# Designing a nanobody against group 1 truncated hemoglobin from Bacteroidota

Target sequence: MKPLKFIIILLVAVTMANCSKSADNKNSNEKTVEVVEVTQTELSLYDRLGGAEGISLIVDDIIDAHINNPVIGAKFAHLKGNPEQLAVFQQHVKEFLGAGTGGTEKYTGKDIPTAHKGLQTTSTEFISTVDDIMKVLSQHNIDDQTKKDMLYIVYSFKDQIIGG

Starting nanobody, numbered sequentially along the chain: QVQLVESGGGLVQPGGSLRLSCAASRSSLLMSSYGWYRQAPGKERESVASHDLRNITTYADSVKGRFTISRDNAKNTVYLQMNSLKPEDTAVYYCTTKPFGAPEPSWGQGTQVTVSS

Predicted complex (target, then binder):
């Protein structure tokens, strides 16, 4: 059985791959303030999400939010009471997000349009998944710029997800 | 930082075909824009094919219908299938990718394509 084939992947649309130079942009020169090179390199999105550990916790909470969301929860109902399937789905999403945001994880699953084909996701459902994601990021104290970057990525996938 | 290595170039007769490969390492191509550029001697580098995060593919007019860009996620590799090659396609071909949020794109070293009798 290939549980990966049933991934309803609104969630995975939030990844970004980023290998920018390390966090070297923030202004600051004062000695008591470590002289952050004015050319401060942005941390990768992976690092800004807390690396493998942070992403793992965020993904778990996002999936839990989706399962309990009355707008979209029915599309995740097959995971309730199925801990093996849930764990496979969780791991798959962690790999997608990790690989896409600049980590070393490997993702071998479906692309966004293929993963959502046949689901007929509505605009209301899409917005509801975005709301879950943004709420979870806030609960994990993710900074405003990182949340904006995540929102941009999720929205960039909108036309690949809705109506499929 | 993503690292790109091109291969598949060579000498081919007019009308022939080549498939260029661009293997990415150190980072995934997932959710990155990517593309192929080329530079002939004495000319500026020009875009040949590109694919963005929204899943939109764009080709230069001079190659439309003859070239196809694609990606294999499992192999973390981008391809350029070049058919019906012409002498004016002779150039060094460069793979490029830009992960979202990266300040600048990454480039491969290039692979030579020569179309000659």
């Amino acid at each position: 059985m290939k549980p990966l084939k049933f991934i309803i992947i609104l969630l995975v649309a939030v990844t970004m791959a980023n290998c920018s130079k390390s966090a070297d942009n923030k202004n600051s020169n004062e000695k008591t303030v470590e002289v952050v090179e004015v050319t401060q390199t942005e941390l990768s999105l992976y690092d800004r999400l807390g690396g493998a550990e942070g992403i793992s916790l965020i993904v778990d909470d996002i999936i839990d939010a989706h399962i309990n969301n009355p707008v979209i929860g029915a599309k995740f109902a097959h995971l309730k009471g199925n801990p093996e399937q849930l764990a496979v789905f969780q791991q798959h999403v962690k790999e997608f997000l990790g690989a896409g945001t600049g980590g070393t994880e490997k993702y071998t699953g479906k692309d966004i349009p293929t993963a959502h084909k046949g689901l007929q996701t509505t605009s209301t459902e899409f917005i509801s998944t975005v709301d879950d994601i943004m709420k979870v990021l806030s609960q994990h104290n993710i900074d405003d710029q990182t949340k904006k970057d995540m929102l941009y990525i999720v929205y960039s996938f909108k036309d690949q997800i809705i109506g499929g | 930082q993503v690292q790109l290595v091109e291969s598949g170039g060579g000498l081919v007769q007019p009308g022939g075909s080549l498939r260029l490969s661009c293997a990415a390492s150190r980072s995934s191509l997932l959710m990155s824009s990517y593309g192929w550029y080329r530079q002939a001697p004495g000319k500026e580098r020009e875009s040949v094919a590109s694919h963005d995060l929204r899943n939109i593919t764009t080709y230069a007019d001079s190659v439309k219908g003859r070239f196809t860009i694609s990606r294999d996620n499992a192999k973390n590799t981008v391809y350029l299938q070049m058919n019906s090659l012409k002498p004016e396609d002779t150039a060094v071909y460069y793979c490029t990718t830009k992960p979202f949020g990266a300040p600048e794109p990454s480039w491969g070293q290039g692979t030579q394509v020569t179309v000659s009798s």

All structures and outcomes here are computed rather than measured, with each effect judged by comparing predicted interfaces.

## Variant 1

Problem: What does glutamine in place of Pro103 do in the binder's CDR3 loop?

Solution: It is expected to make little difference. Neither design has a reliably predicted pose, so there are no contacts to interpret. The starting design remains the reference, the best design so far.

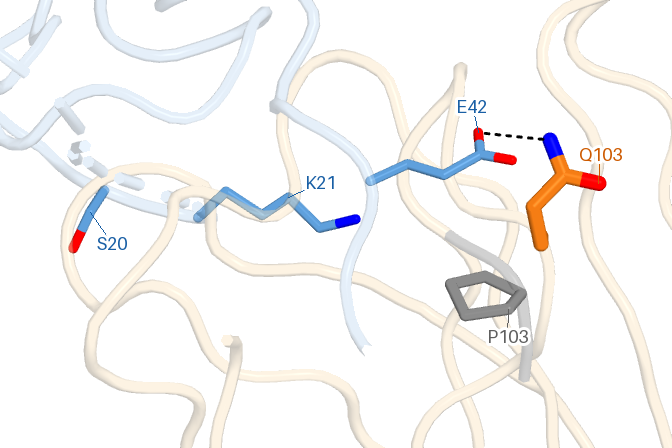
Glutamine (orange) in place of binder Pro103 (gray), with target Ser20, Lys21 and Glu42 (blue). Dashes in these pictures mark polar contacts in a single prediction; the text goes by what most predictions agree on, which may be fewer bonds.

## Variant 2

Problem: How does the binder fare with asparagine in place of Gly101, also in CDR3?

Solution: The substitution is expected to hurt and is dropped. Glycine allows unusual backbone shapes, but with both poses uncertain, the cause is unknown.

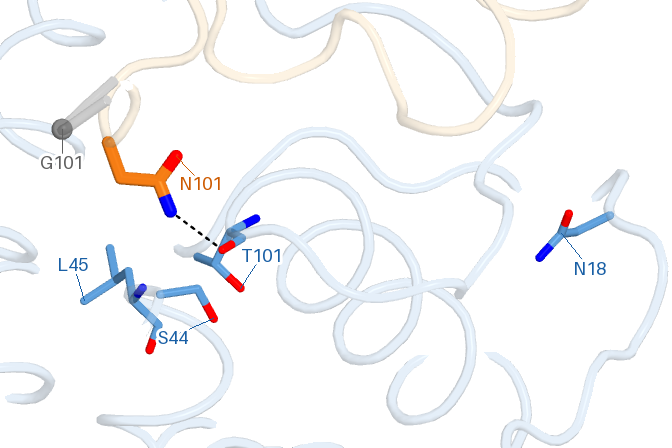
Asparagine in place of binder Gly101, with target Asn18, Ser44, Leu45 and Thr101.

## Variant 3

Problem: What follows from phenylalanine in place of the binder's Leu53, in CDR2?

Solution: This is expected to hurt, so leucine stays. The binder still has no dependable placement from which to explain the result.

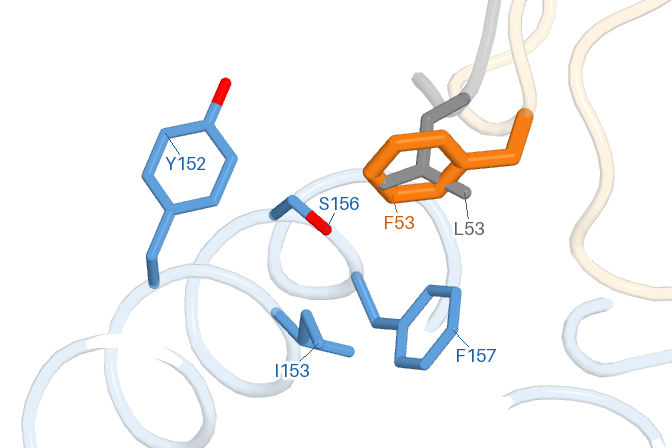
Phenylalanine in place of binder Leu53, with target Tyr152, Ile153, Ser156 and Phe157.

## Variant 4

Problem: What about phenylalanine in place of the binder's Met31, in CDR1?

Solution: It is expected to help, and this variant becomes the reference. Methionine gave no reliable pose, whereas Phe31 settles against target Phe96, Gly100, Thr101, Ile153 and Phe157. A rigid, nonpolar ring probably fills this largely hydrophobic pocket between helices better than a flexible chain.

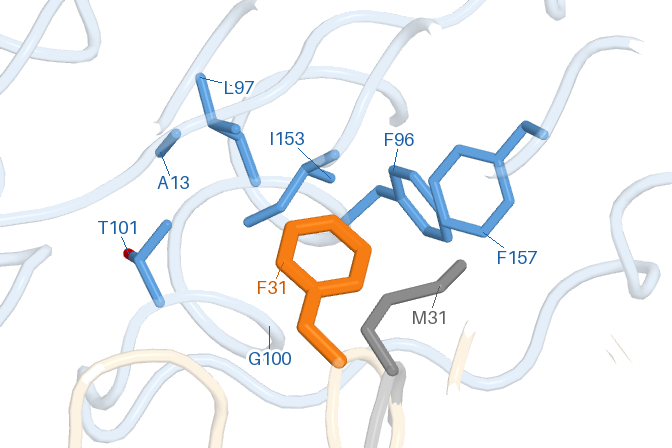
Phenylalanine in place of binder Met31, with target residues including Phe96, Ile153 and Phe157.

## Variant 5

Problem: What happens with isoleucine in place of the binder's new Phe31?

Solution: Expect it to hurt; Phe31 stays. The pose built around the ring's pocket contacts becomes uncertain. Isoleucine is hydrophobic too, so size and shape seem to matter, particularly a flat face beside target Phe96 and Phe157.

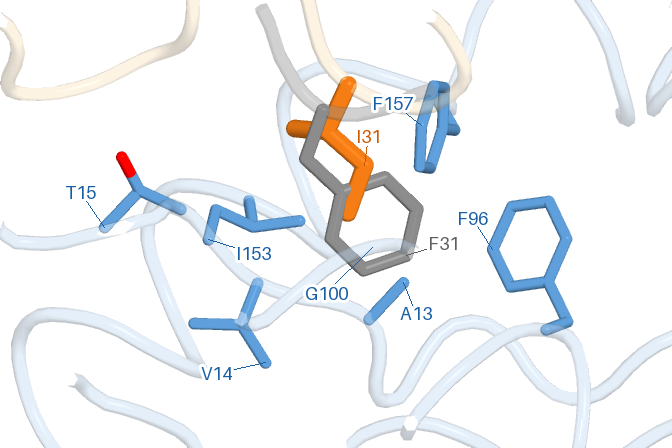
Isoleucine in place of binder Phe31, with target residues including Phe96, Ile153 and Phe157.

## Variant 6

Problem: Next door in CDR1, what is the effect of isoleucine in place of the binder's Leu30?

Solution: The change is expected to hurt and is discarded. Leu30 rests against target Phe96, Gly100 and Tyr107, while its isomer yields no trustworthy pose. Branching closer to the backbone may spoil the fit.

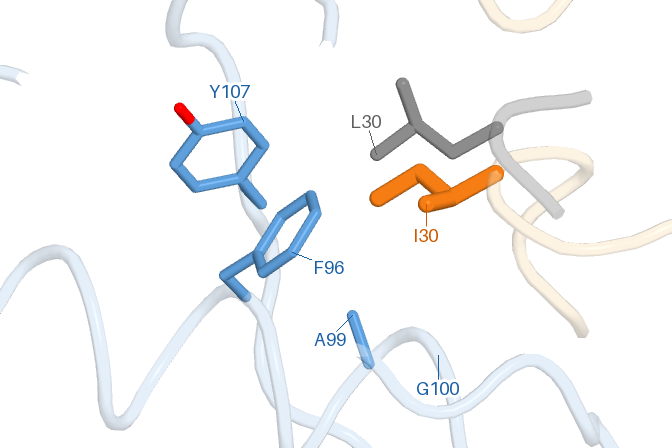
Isoleucine in place of binder Leu30, with target Phe96, Ala99, Gly100 and Tyr107.

## Variant 7

Problem: And valine in place of the binder's Leu30?

Solution: Valine is also expected to hurt, so Leu30 remains. The pose is again uncertain. Both replacements branch early, suggesting that leucine's more distant fork is what suits target Phe96 and Tyr107.

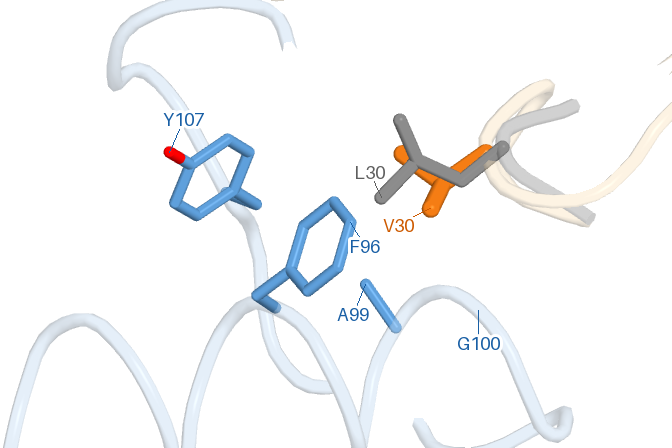
Valine in place of binder Leu30, with target Phe96, Ala99, Gly100 and Tyr107.

## Variant 8

Problem: What does valine in place of Phe100 do in the binder's CDR3?

Solution: It is expected to help and is carried forward. Valine touches the same target residues as the ring: Asp149, Tyr152 and Ile153. The pose shifts, bringing binder Phe31 against target Leu97 and binder Arg54 against target Tyr152, while binder Asn55 leaves target Gln160. The smaller side chain may let Phe31 seat more fully.

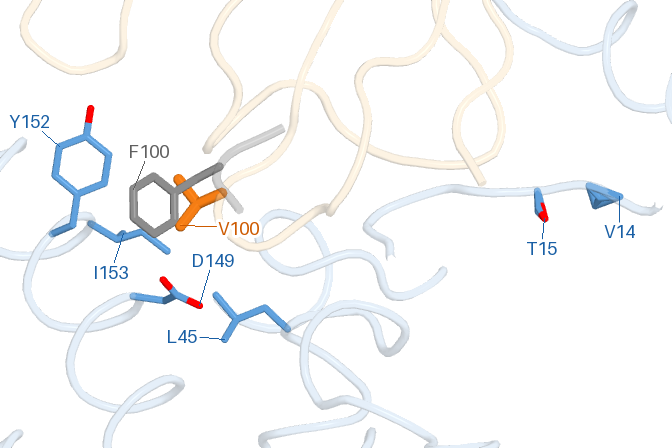
Valine in place of binder Phe100, with target residues including Asp149, Tyr152 and Ile153.

## Variant 9

Problem: How does tryptophan in place of the binder's Phe31 compare with the reference?

Solution: It is expected to hurt greatly, and Phe31 is retained. Tryptophan touches the same pocket residues, but the binder moves. Its Leu53 and Arg54 lose target Tyr152, and its Val100 loses target Asp149. New contacts, including binder Leu30 with target Ala99 and binder Leu53 with target Phe157 and Gln160, do not compensate. The larger ring probably pushes the surrounding loops out of position.

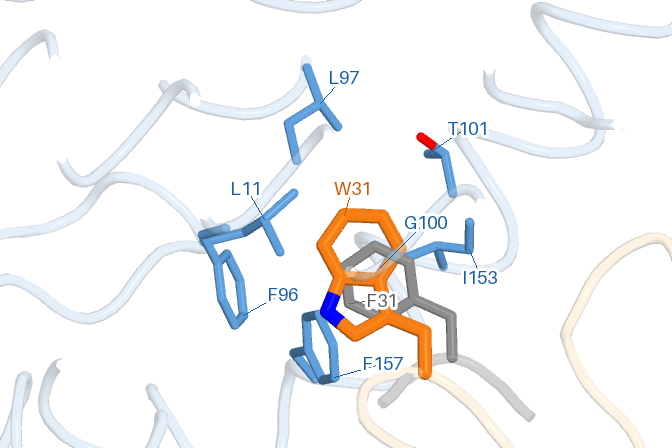
Tryptophan in place of binder Phe31, with target residues including Phe96, Leu97 and Phe157.

## Variant 10

Problem: What comes of glutamine in place of the binder's Gly101?

Solution: This substitution is expected to hurt and is set aside. Glycine grazes target Thr41, Leu43, Arg48 and Asp149; glutamine grazes only the last two. As the pose shifts, binder Asn55 regains target Gln160, but binder Arg54 and Val100 lose target Tyr152 and Asp149, respectively. Together with the asparagine result, this suggests that the loop needs glycine's smallness or flexibility.

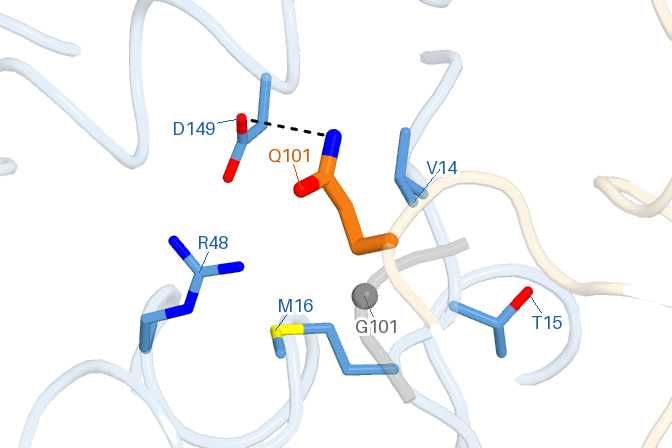
Glutamine in place of binder Gly101, with target residues including Arg48 and Asp149.

## Variant 11

Problem: What is the effect of asparagine in place of Ser27, in the binder's CDR1?

Solution: Asparagine is expected to help, giving a new reference. Serine only brushes target Gly102, and asparagine makes no consistent contact. Elsewhere, the backbone of binder Leu53 gains a hydrogen bond to target Gln160, while binder Leu53 and Arg54 leave target Tyr152. These contacts do not clearly explain the gain.

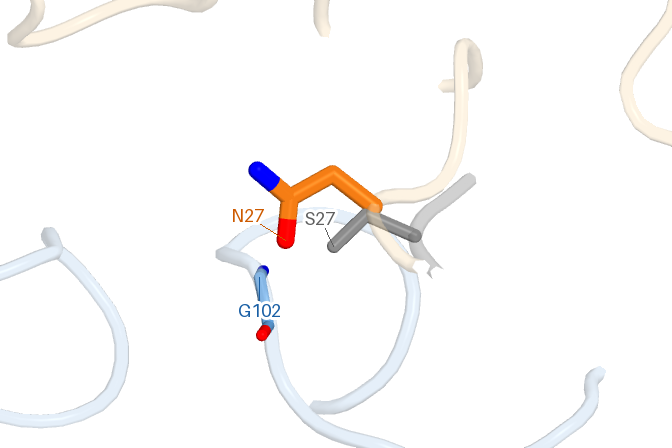
Asparagine in place of binder Ser27, with target Gly102.

## Variant 12

Problem: What about methionine in place of the binder's neighboring Ser28?

Solution: The expected effect is neutral, and the reference stands. Serine skims target Ala99 and Gly100, methionine only Ala99, and binder Pro103 gains contact with target Glu42. The longer side chain apparently finds no pocket to fill.

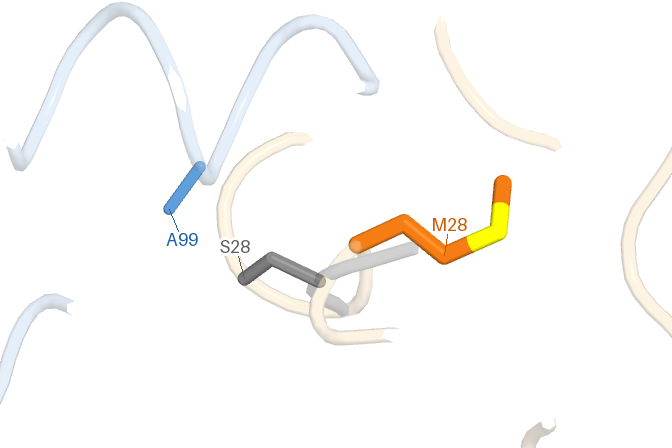
Methionine in place of binder Ser28, with target Ala99 and the old binder laid onto the new pose.

## Variant 13

Problem: How does isoleucine in place of Asn55 play out in the binder's CDR2?

Solution: It is expected to hurt, so Asn55 stays. Asparagine lies against target Gln160 in the current reference, whereas isoleucine only brushes target Tyr152, Tyr155 and Ser156. Binder Asp52 and Leu53 gain contacts with target Tyr152, and binder Arg54 moves from target Ser156 to Phe157. Binder Leu53 also loses its backbone hydrogen bond to target Gln160. A polar residue may better hold the loop beside that glutamine.

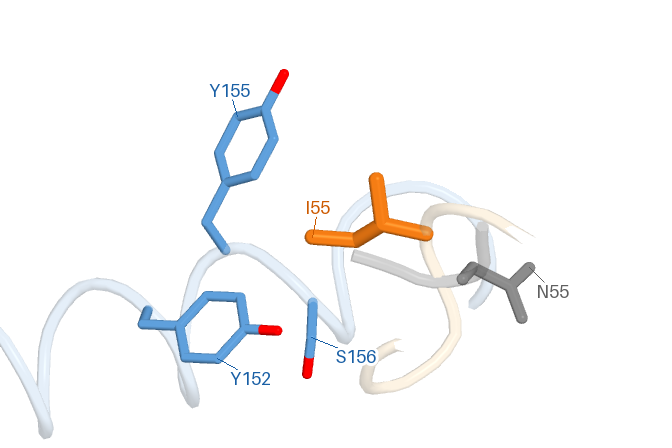
Isoleucine in place of binder Asn55, with target Tyr152, Tyr155 and Ser156 and the old binder laid onto the new pose.

## Variant 14

Problem: With Asn27 now in the binder, what does tryptophan in place of Phe31 do?

Solution: Once more it is expected to hurt badly and is dropped. The pose shifts, the ring trades target Ile153 for Met16, and binder Val100 again loses target Asp149. Excess bulk is the likely cause in both backgrounds.

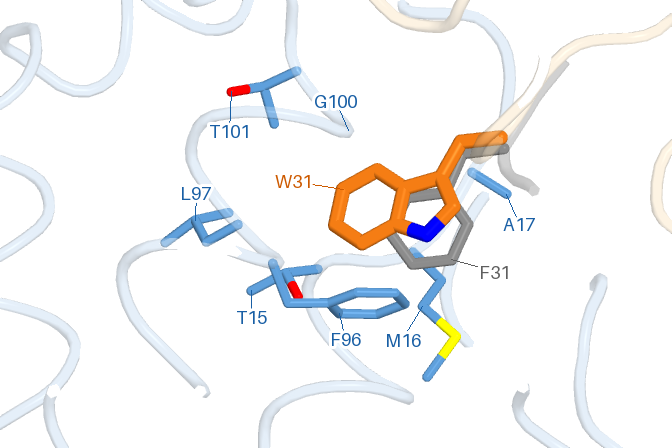
Tryptophan in place of binder Phe31, with target residues including Met16, Phe96 and Leu97 and the old binder laid onto the new pose.

## Variant 15

Problem: What happens with histidine in place of the binder's Phe31?

Solution: Histidine is expected to hurt severely, and the reference is unchanged. Where phenylalanine nestles among target Phe96, Leu97, Ile153 and Phe157, histidine gives no reliable pose. Its smaller, polar ring probably suits these oily surroundings poorly.

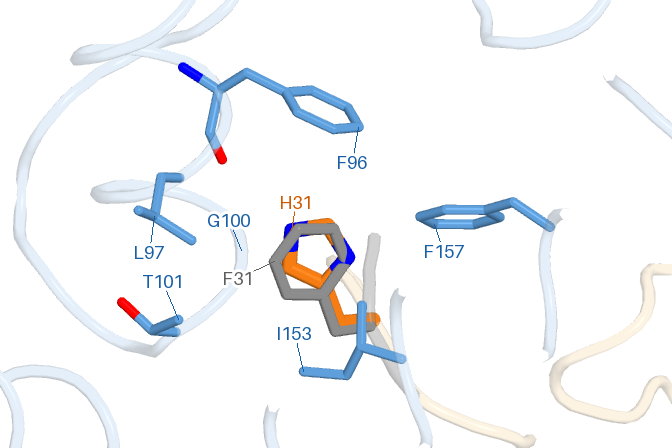
Histidine in place of binder Phe31, laid onto the earlier design's pose, with target residues including Phe96, Leu97 and Phe157.

## Variant 16

Problem: What does glutamate in place of Ala102 do in the binder's CDR3?

Solution: It is expected to help and joins the reference. Alanine has no consistent contact, and glutamate merely grazes target Ser44. New hydrogen bonds appear in CDR1 instead, from binder Arg26 to the backbone of target Gly100 and from binder Asn27 to the backbone of target Gly103 and Thr104. The benefit seems indirect, and the contacts do not show how glutamate produces it.

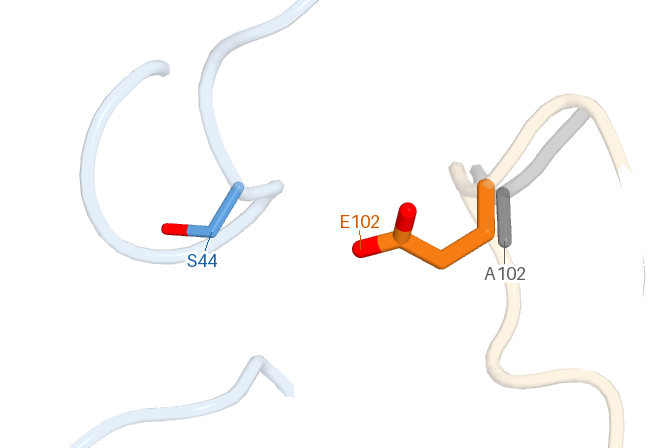
Glutamate in place of binder Ala102, with target Ser44.

## What this target wants

The best design overall is variant 16, which carries Asn27, Phe31, Val100 and Glu102. It has a confidently modelled interface and is predicted to be far better than the start.

Final sequence: QVQLVESGGGLVQPGGSLRLSCAASRNSLLFSSYGWYRQAPGKERESVASHDLRNITTYADSVKGRFTISRDNAKNTVYLQMNSLKPEDTAVYYCTTKPVGEPEPSWGQGTQVTVSS

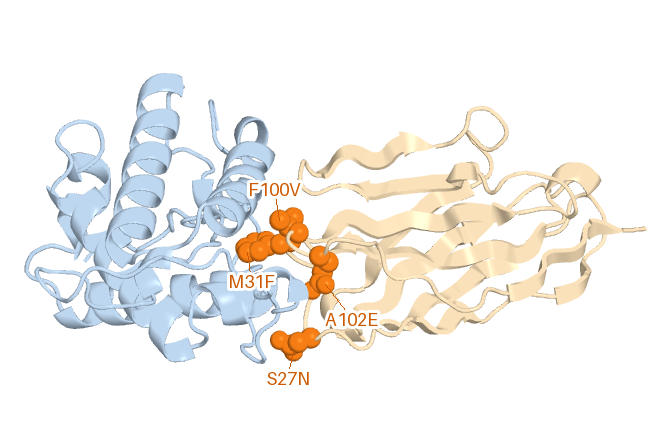
The whole final complex, with the target pale blue, the binder pale orange and side chains that differ from the start as orange spheres.

The predictions favor a hydrophobic core in CDR1. Binder Phe31 sits among target Leu11, Phe96, Leu97, Gly100, Thr101, Ile153 and Phe157, and binder Leu30 lies against target Phe96, Gly100 and Tyr107. Avoid smaller, more polar or bulkier replacements at 31, and early-branching ones at 30.

Around that core, they favor hydrogen bonds. Binder Arg26 reaches the backbone of target Gly100, while the amide-bearing Asn27 bonds to the target loop from Gly103 to Lys106. In CDR2, binder Leu53 and Arg54 rest on target Ser156 and bond through their backbones to target Gln160. Keep the polar Asn55 rather than isoleucine.

In CDR3, they favor compact residues: binder Val100 against target Asp149, Tyr152 and Ile153, and binder Gly101, whose backbone bonds to target Arg48. Avoid phenylalanine at 100 and amide side chains at 101. Glutamate is favored over alanine at 102, though it makes little contact itself.